A binder at this site on a bacterial nucleotidyltransferase family protein must cover hydrophobic side chains while satisfying the carboxylates, hydroxyls and backbone groups around them, on a surface made mostly of loops and strands.

Target sequence: MTGSETLRWLVAALEQAAVPYMVVGSFASSVYGRPRTTHDLDVVIDPTAASLDAFLGALDMDRFYVDADVARDALRRRTMFNVIDSTTGWKVDLVIRKQRPFSVEEFRRKQSGTILGVPVQLATAEDVVIAKLEWALAGGSARQLDDVRGILAAHGDRLDLAYVTAWAETLGLADIWGRARAAG

Starting minibinder, 69 residues: MELTEEELKKLIRLTKRAIKALFRLMEAIREEGPDSPRAEGIYLFYILATAEAMNYLAKLYRQKAEQRQ

A model of the two together, with the target as the first chain:
């Protein structure tokens, strides 16, 4: 079994439970920048308590591991929880959407894309850049900034740089954004 | 120790789940090696599933001991 099977199942389960979602992180970055293989799948979700319970109830517990109490606590605290697929070994990080203006805007702007042959909802290239700059500033690895540079190299002439710059200024990321652009 | 039908069904389900994960792990090791990402992820699942079964059994022992006397 491959990671595409984990992603296909996840998307189907989220849609059937009516949980809005958006693929982010390294998989989203790979769509716009340089392709990378990863075994961690990051997805932002915006469930209600009822739709979260429906999603959890649809998971085959022989195949998937999830701690339902951790998941419900993640919704209350707006943090994250994991689902592990025992057939593929993939770990899915399900991140509850934050309520701040950027997170709301990013989620509103999500668009159709394809990852590993699976149709998905995907963060925009601009919003992936902004999110990675934030992770890089918060003590993330140099890889976050390298991912941004990869997106700039592969996708830069199609990016709305004014949009990225405006959010970078709002979120206190102007310096790290300048560094990402300068190194080229 | 006397288990209700529901308690016994749950214990069996949790135990079977852990055993199934072990077989998947052995298959992943055989096909891709013990250090492969697939094997490492299934190992994590196996450990968590086993812990859940053990924790449930421990809970049952505590509850039945409290019912004695």
């Amino acid at each position: 079994m491959t990671g595409s099977e984990t992603l296909r199942w996840l998307v189907a389960a989220l849609e059937q439970a009516a949980v809005p979602y958006m693929v982010v992180g390294s998989f989203a970055s790979s769509v716009y920048g340089r392709p990378r293989t990863t075994h961690d799948l990051d997805v932002v979700i915006d469930p209600t308590a009822a739709s979260l319970d429906a999603f959890l109830g649809a998971l085959d517990m022989d195949r998937f591991y999830v701690d339902a109490d951790v998941a419900r606590d993640a919704l209350r605290r707006r943090t994250m929880f994991n689902v592990i697929d025992s057939t593929t070994g993939w770990k899915v990080d399900l991140v509850i959407r934050k309520q701040r203006p950027f997170s709301v805007e990013e989620f509103r702007r999500k668009q159709s894309g394809t990852i590993l042959g699976v149709p998905v909802q995907l963060a925009t290239a601009e919003d992936v850049v902004i999110a990675k700059l934030e992770w890089a500033l918060a003590g993330g690895s140099a890889r976050q900034l390298d991912d941004v540079r990869g997106i700039l190299a592969a996708h830069g002439d199609r990016l709305d740089l004014a949009y990225v710059t405006a959010w970078a200024e709002t979120l206190g990321l102007a310096d790290i954004w300048g560094r990402a652009r300068a190194a080229g | 120790m006397e288990l209700t039908e529901e308690e016994l069904k749950k214990l069996i389900r949790l135990t079977k789940r852990a055993i199934k994960a072990l077989f998947r792990l052995m298959e992943a090791i055989r096909e891709e090696g013990p250090d492969s990402p697939r094997a490492e992820g299934i190992y994590l699942f196996y450990i968590l599933a086993t812990a859940e079964a053990m924790n449930y059994l421990a809970k049952l022992y505590r509850q039945k001991a409290e019912q004695r006397q």

All structures and binding effects here are computed, and none has been tested experimentally. Mutations are always in the binder, and each variant is compared with its parent, the best design so far.

The first variant combines R24A, G41A and L48Y. Arg24, on helix 1, hydrogen-bonds to the target's Ser86 and Asp62 backbone. On helix 2, Gly41 grazes target Ile84 and Gly89, and Leu48 rests against target Tyr65. Predicted recognition of the target is far poorer. No reliable binding mode emerges, though lost hydrogen bonds or added bulk could be responsible.

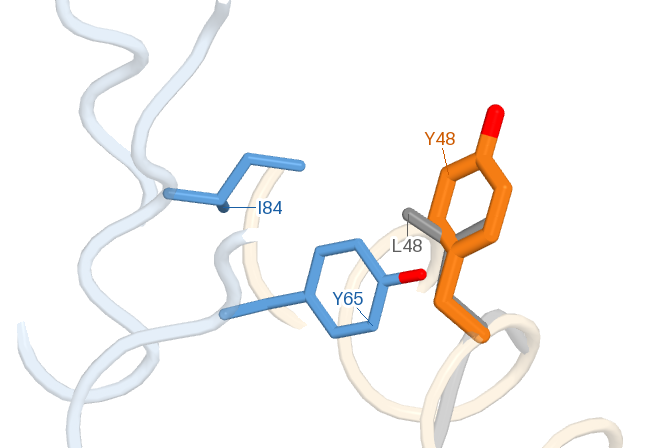
L48Y is overlaid on the parent's pose near target Tyr65 and Ile84, with the old side chain gray, the new one orange and target residues blue. Only one of the repeated predictions is pictured each time, with dashes for its possible hydrogen bonds; the text goes by what most predictions agree on, which may be fewer bonds.

R24Y and F45L alter the same arginine and Phe45, whose ring lies against target Arg63, Phe64, Tyr65, Ile84 and Ser86. All told, this variant is predicted to bind far more weakly. Its placement is uncertain, but tyrosine may be too rigid to reproduce the arginine's hydrogen bonds.

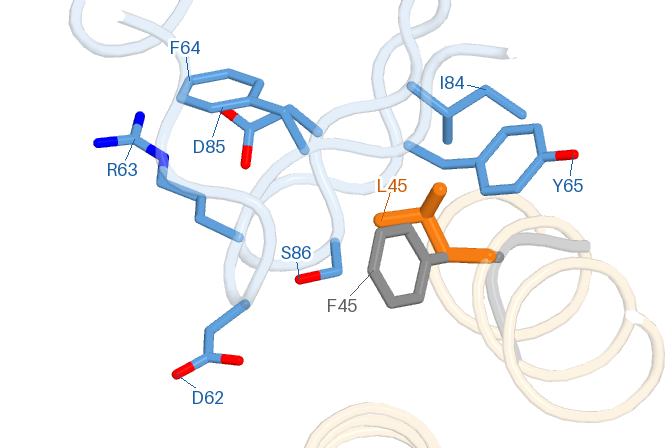
F45L is overlaid on the parent's pose beside target Phe64, Tyr65 and Ile84.

R38E, E40Q and L48M replace Arg38, which hydrogen-bonds to the target's Thr87 backbone, Glu40, which has no steady partner, and Leu48, beside target Tyr65. The set is a predicted downgrade to binding. The new contacts are unresolved, although glutamate cannot donate the bond that arginine supplies.

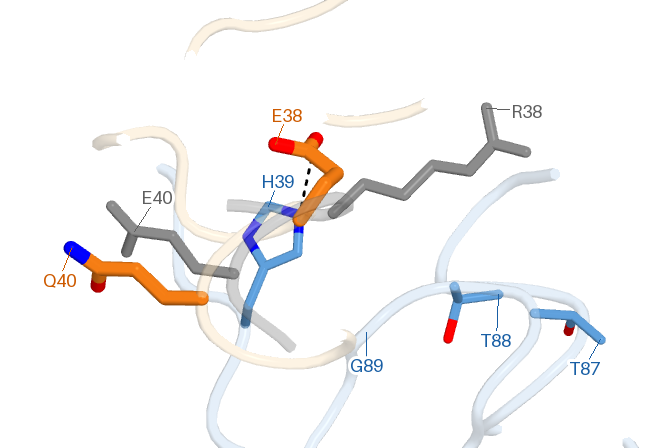
R38E and E40Q are shown with target His39, Thr87 and Thr88.

R38M, F45W and E52R change the arginine bonded to target Thr87, the central phenylalanine, and Glu52, which brushes target Tyr65. This sequence is expected to bind much more loosely. It finds no dependable pose, perhaps because tryptophan crowds the interface or methionine forfeits a hydrogen bond.

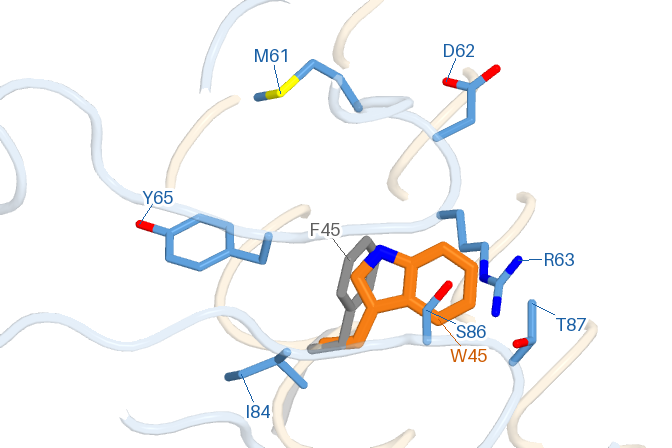
F45W is overlaid on the parent's pose near target Tyr65, Ile84 and Ser86.

R24S, I42M and F45L replace three residues that all touch target Ser86. With these mutations, the binder is predicted to fall far short of the parent. The geometry is unsettled, but serine is probably too short to bridge target Asp62 and Ser86.

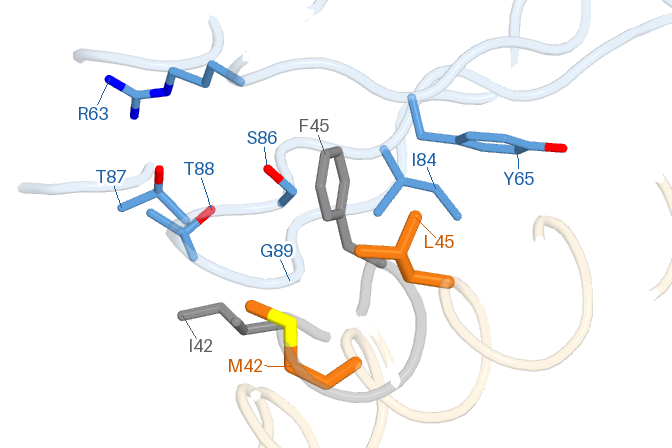
F45L and I42M appear with target Tyr65, Ile84 and Ser86.

L14K and E52S replace Leu14, which makes no stable target contact, and Glu52, at the edge of target Tyr65. The modeled interaction is likely worse than the parent's. No trustworthy pose results, and the sparse original contacts do not explain the loss.

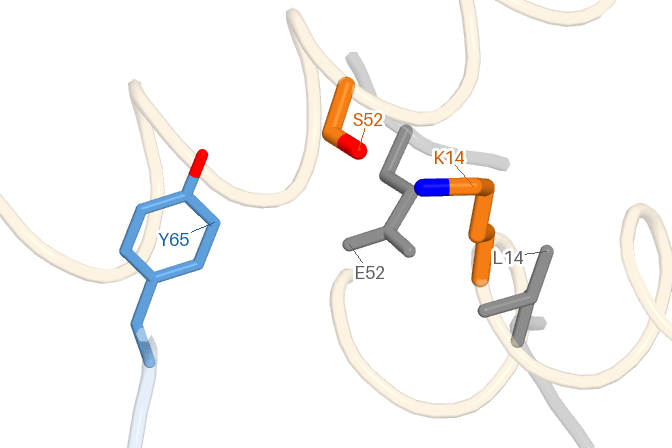
E52S and L14K are shown with target Tyr65.

E52S is then paired with K59R, changing the glutamate near target Tyr65 and a lysine with no regular target partner. Predicted recognition is essentially intact. Ser52 still skims the tyrosine and Arg59 stays unengaged. The comparison suggests that L14K contributes to the preceding loss, at least in this parent.

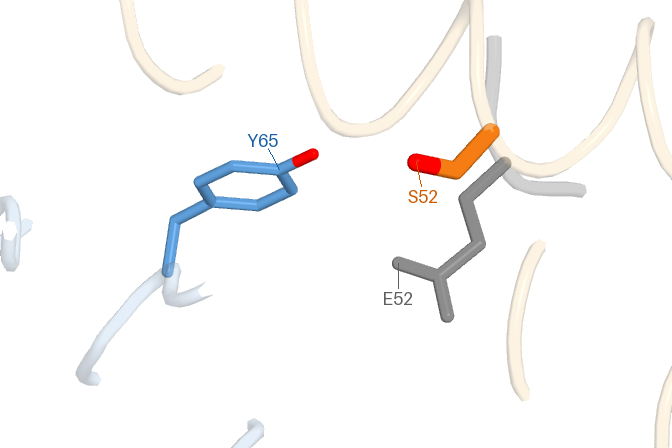
E52S is shown beside target Tyr65.

R17E, F45M and L48V alter two residues covering target Tyr65, along with Arg17, which lies against target Met61 and hydrogen-bonds to the backbone there and at Phe64. Overall, computed binding is much weaker. New contacts cannot be assigned, but glutamate plausibly suits neither backbone carbonyls nor the acidic surroundings.

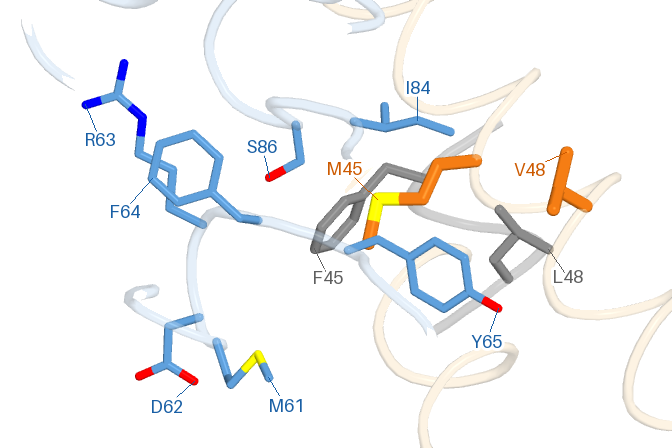
F45M and L48V appear with target Phe64, Tyr65 and Ile84.

G41A, I42T and L48M change helix 2 where it approaches target Gly89, Ser86 and Tyr65, respectively. The combination amounts to a large predicted downgrade. With no credible pose, the cause is unclear, although an added methyl at 41 or lost hydrophobic surface at 42 might disturb the fit.

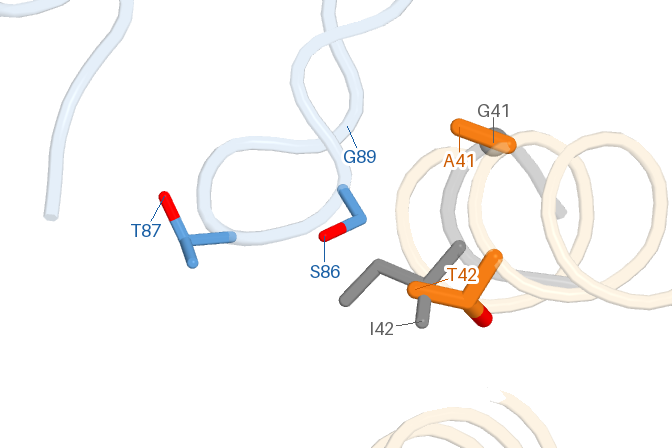
I42T and G41A are shown with target Ser86, Thr87 and Gly89.

R17A, P37F and L48W replace the backbone-binding Arg17, Pro37 against target His39, and Leu48 against target Tyr65. The resulting sequence is modeled to bind far more loosely. Its position is ill defined, and either the missing hydrogen bonds or the two bulky rings could be the cause.

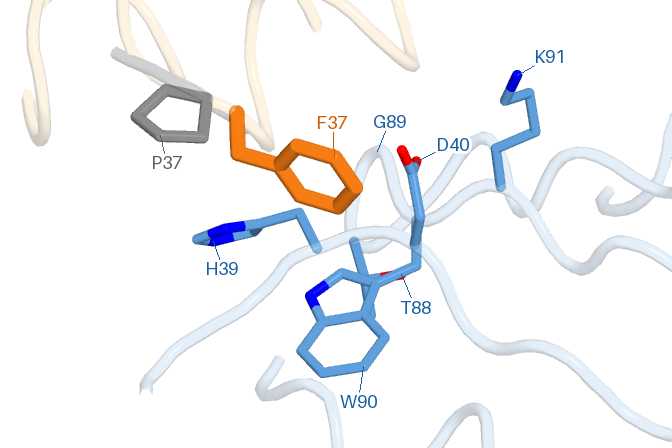
P37F is overlaid on the parent's pose near target His39, Gly89 and Trp90.

R24K, P37V and K59R change the arginine bridging target Asp62 and Ser86, the proline on target His39, and the unengaged Lys59. With all three included, the binder is predicted to outbind the parent, and they are carried forward. Lys24 keeps both hydrogen bonds but loses the packing against the serine, Val37 holds the histidine contact, and Arg59 has no steady partner. Lysine probably works because it remains a long, cationic donor, but the contacts do not explain the gain.

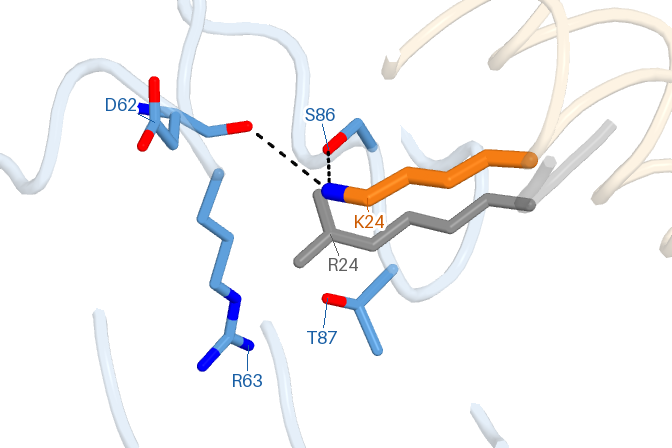
R24K is shown with target Asp62 and Ser86.

A21M, F45A and E52S replace Ala21, which lacks a steady target contact, the broadly packed Phe45, and Glu52 beside target Tyr65. The modeled interaction is likely better than the parent's, and this variant becomes the new parent. Ala45 still meets target Tyr65 and Ile84, Met21 lightly touches target Tyr65 and Ser86, and Ser52 now hydrogen-bonds to target Asp67.

Elsewhere, binder Lys10 gains a salt bridge to target Asp69, and binder Arg38 settles against target Thr87. Binder Arg17 trades its contacts with target Met61 for a hydrogen bond to the target's Val66 backbone. Removing the ring may let the helices reseat, although no mutation can be credited alone.

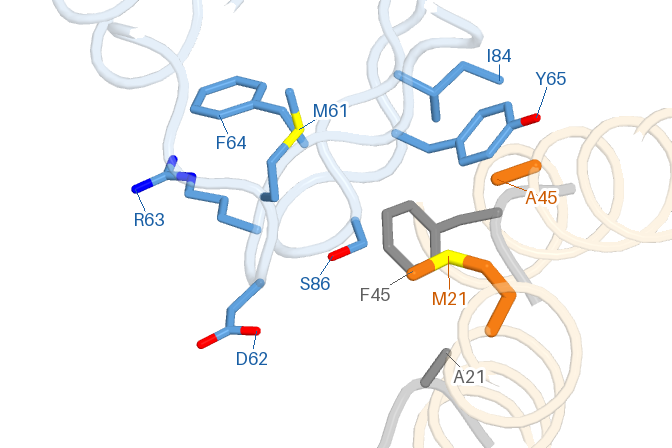
F45A and A21M appear with target Tyr65, Ile84 and Ser86.

K20R and A45Y change Lys20, salt-bridged to target Asp62, and the alanine facing target Tyr65 and Ile84. Predicted recognition is much poorer. No convincing complex forms, possibly because the adjusted interface has no room for a ring at 45, though K20R may also contribute.

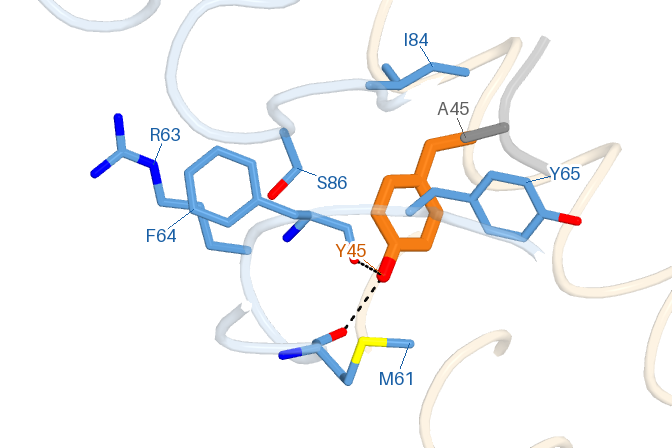
A45Y is shown among target Phe64, Tyr65 and Ile84.

R13F and L14K replace two helix 1 residues without persistent target contacts. All told, the variant is predicted to bind more strongly, and both mutations are kept. Phe13 lies against target Met61, while Lys14 forms salt bridges with target Asp67 and Asp69. Binder Arg17 also picks up packing with target Met61 and a bond to the target's Phe64 backbone. The contrast with the earlier L14K variant suggests that lysine's value depends on the intervening mutations or on Phe13.

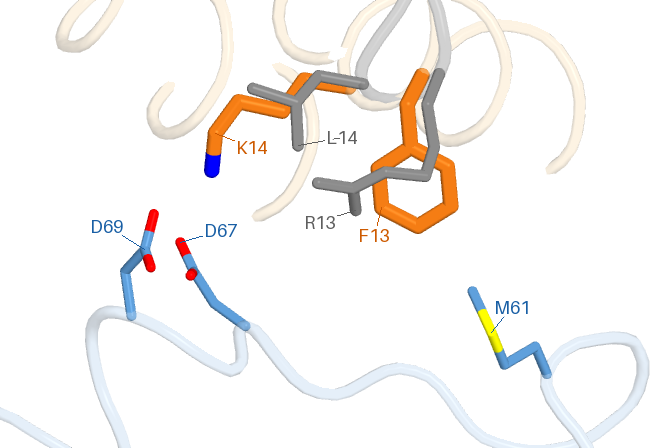
L14K and R13F appear with target Met61, Asp67 and Asp69.

R30E and Y61K change one residue on each helix, neither in steady contact with the target. The pair is predicted to be roughly neutral for binding and is not retained. Neither new side chain engages the target, which probably explains the indifference.

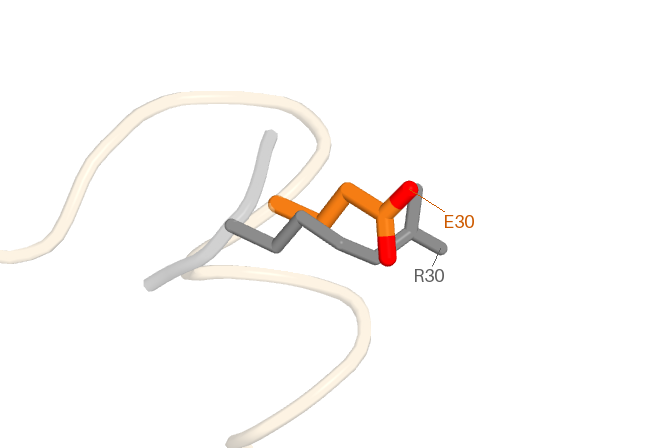
R30E is shown with no target residue close enough to draw.

The best design is therefore the R13F and L14K variant, which also carries A21M, R24K, P37V, F45A, E52S and K59R. Its interface is modeled with confidence, and its predicted binding is far better than that of the starting design.

Final sequence: MELTEEELKKLIFKTKRAIKMLFKLMEAIREEGPDSVRAEGIYLAYILATASAMNYLARLYRQKAEQRQ

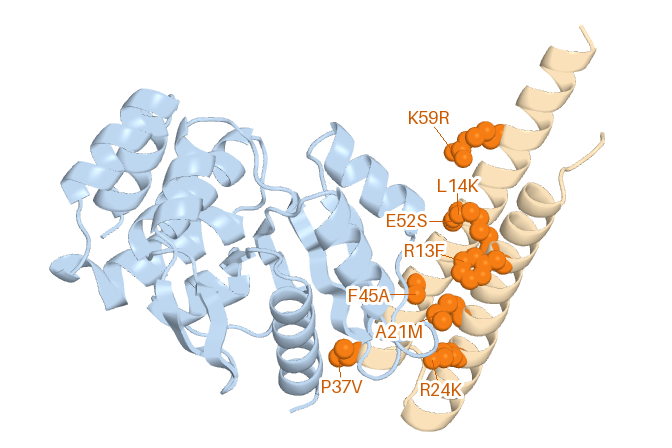
The final complex shows the target in pale blue and the binder in pale orange, with side chains that differ from the start as orange spheres.

The predictions favor a binder whose first helix presents long, cationic side chains. Lysines at 10 and 14 meet target Asp69, the latter also reaching Asp67, and a lysine at 20 pairs with target Asp62. Arginine at 17 bonds to the target backbone at Phe64 and Val66, lysine at 24 bridges target Asp62 and Ser86, and an aromatic ring at 13 covers target Met61.

On the second helix, they favor compact aliphatic packing: valine at 37 on target His39, isoleucine at 42 on target Ser86, and Leu44, Ala45, Leu48 and Ala49 over target Ile84 and Tyr65. Arginine at 38 lies along target Thr87 and Thr88, and serine at 52 bonds to target Asp67. The changes to avoid appear to be loss of the long cationic side chains at 17, 24 or 38, and tyrosine or tryptophan at 45 or 48. Because every variant carries several mutations, these preferences are best supported in combination.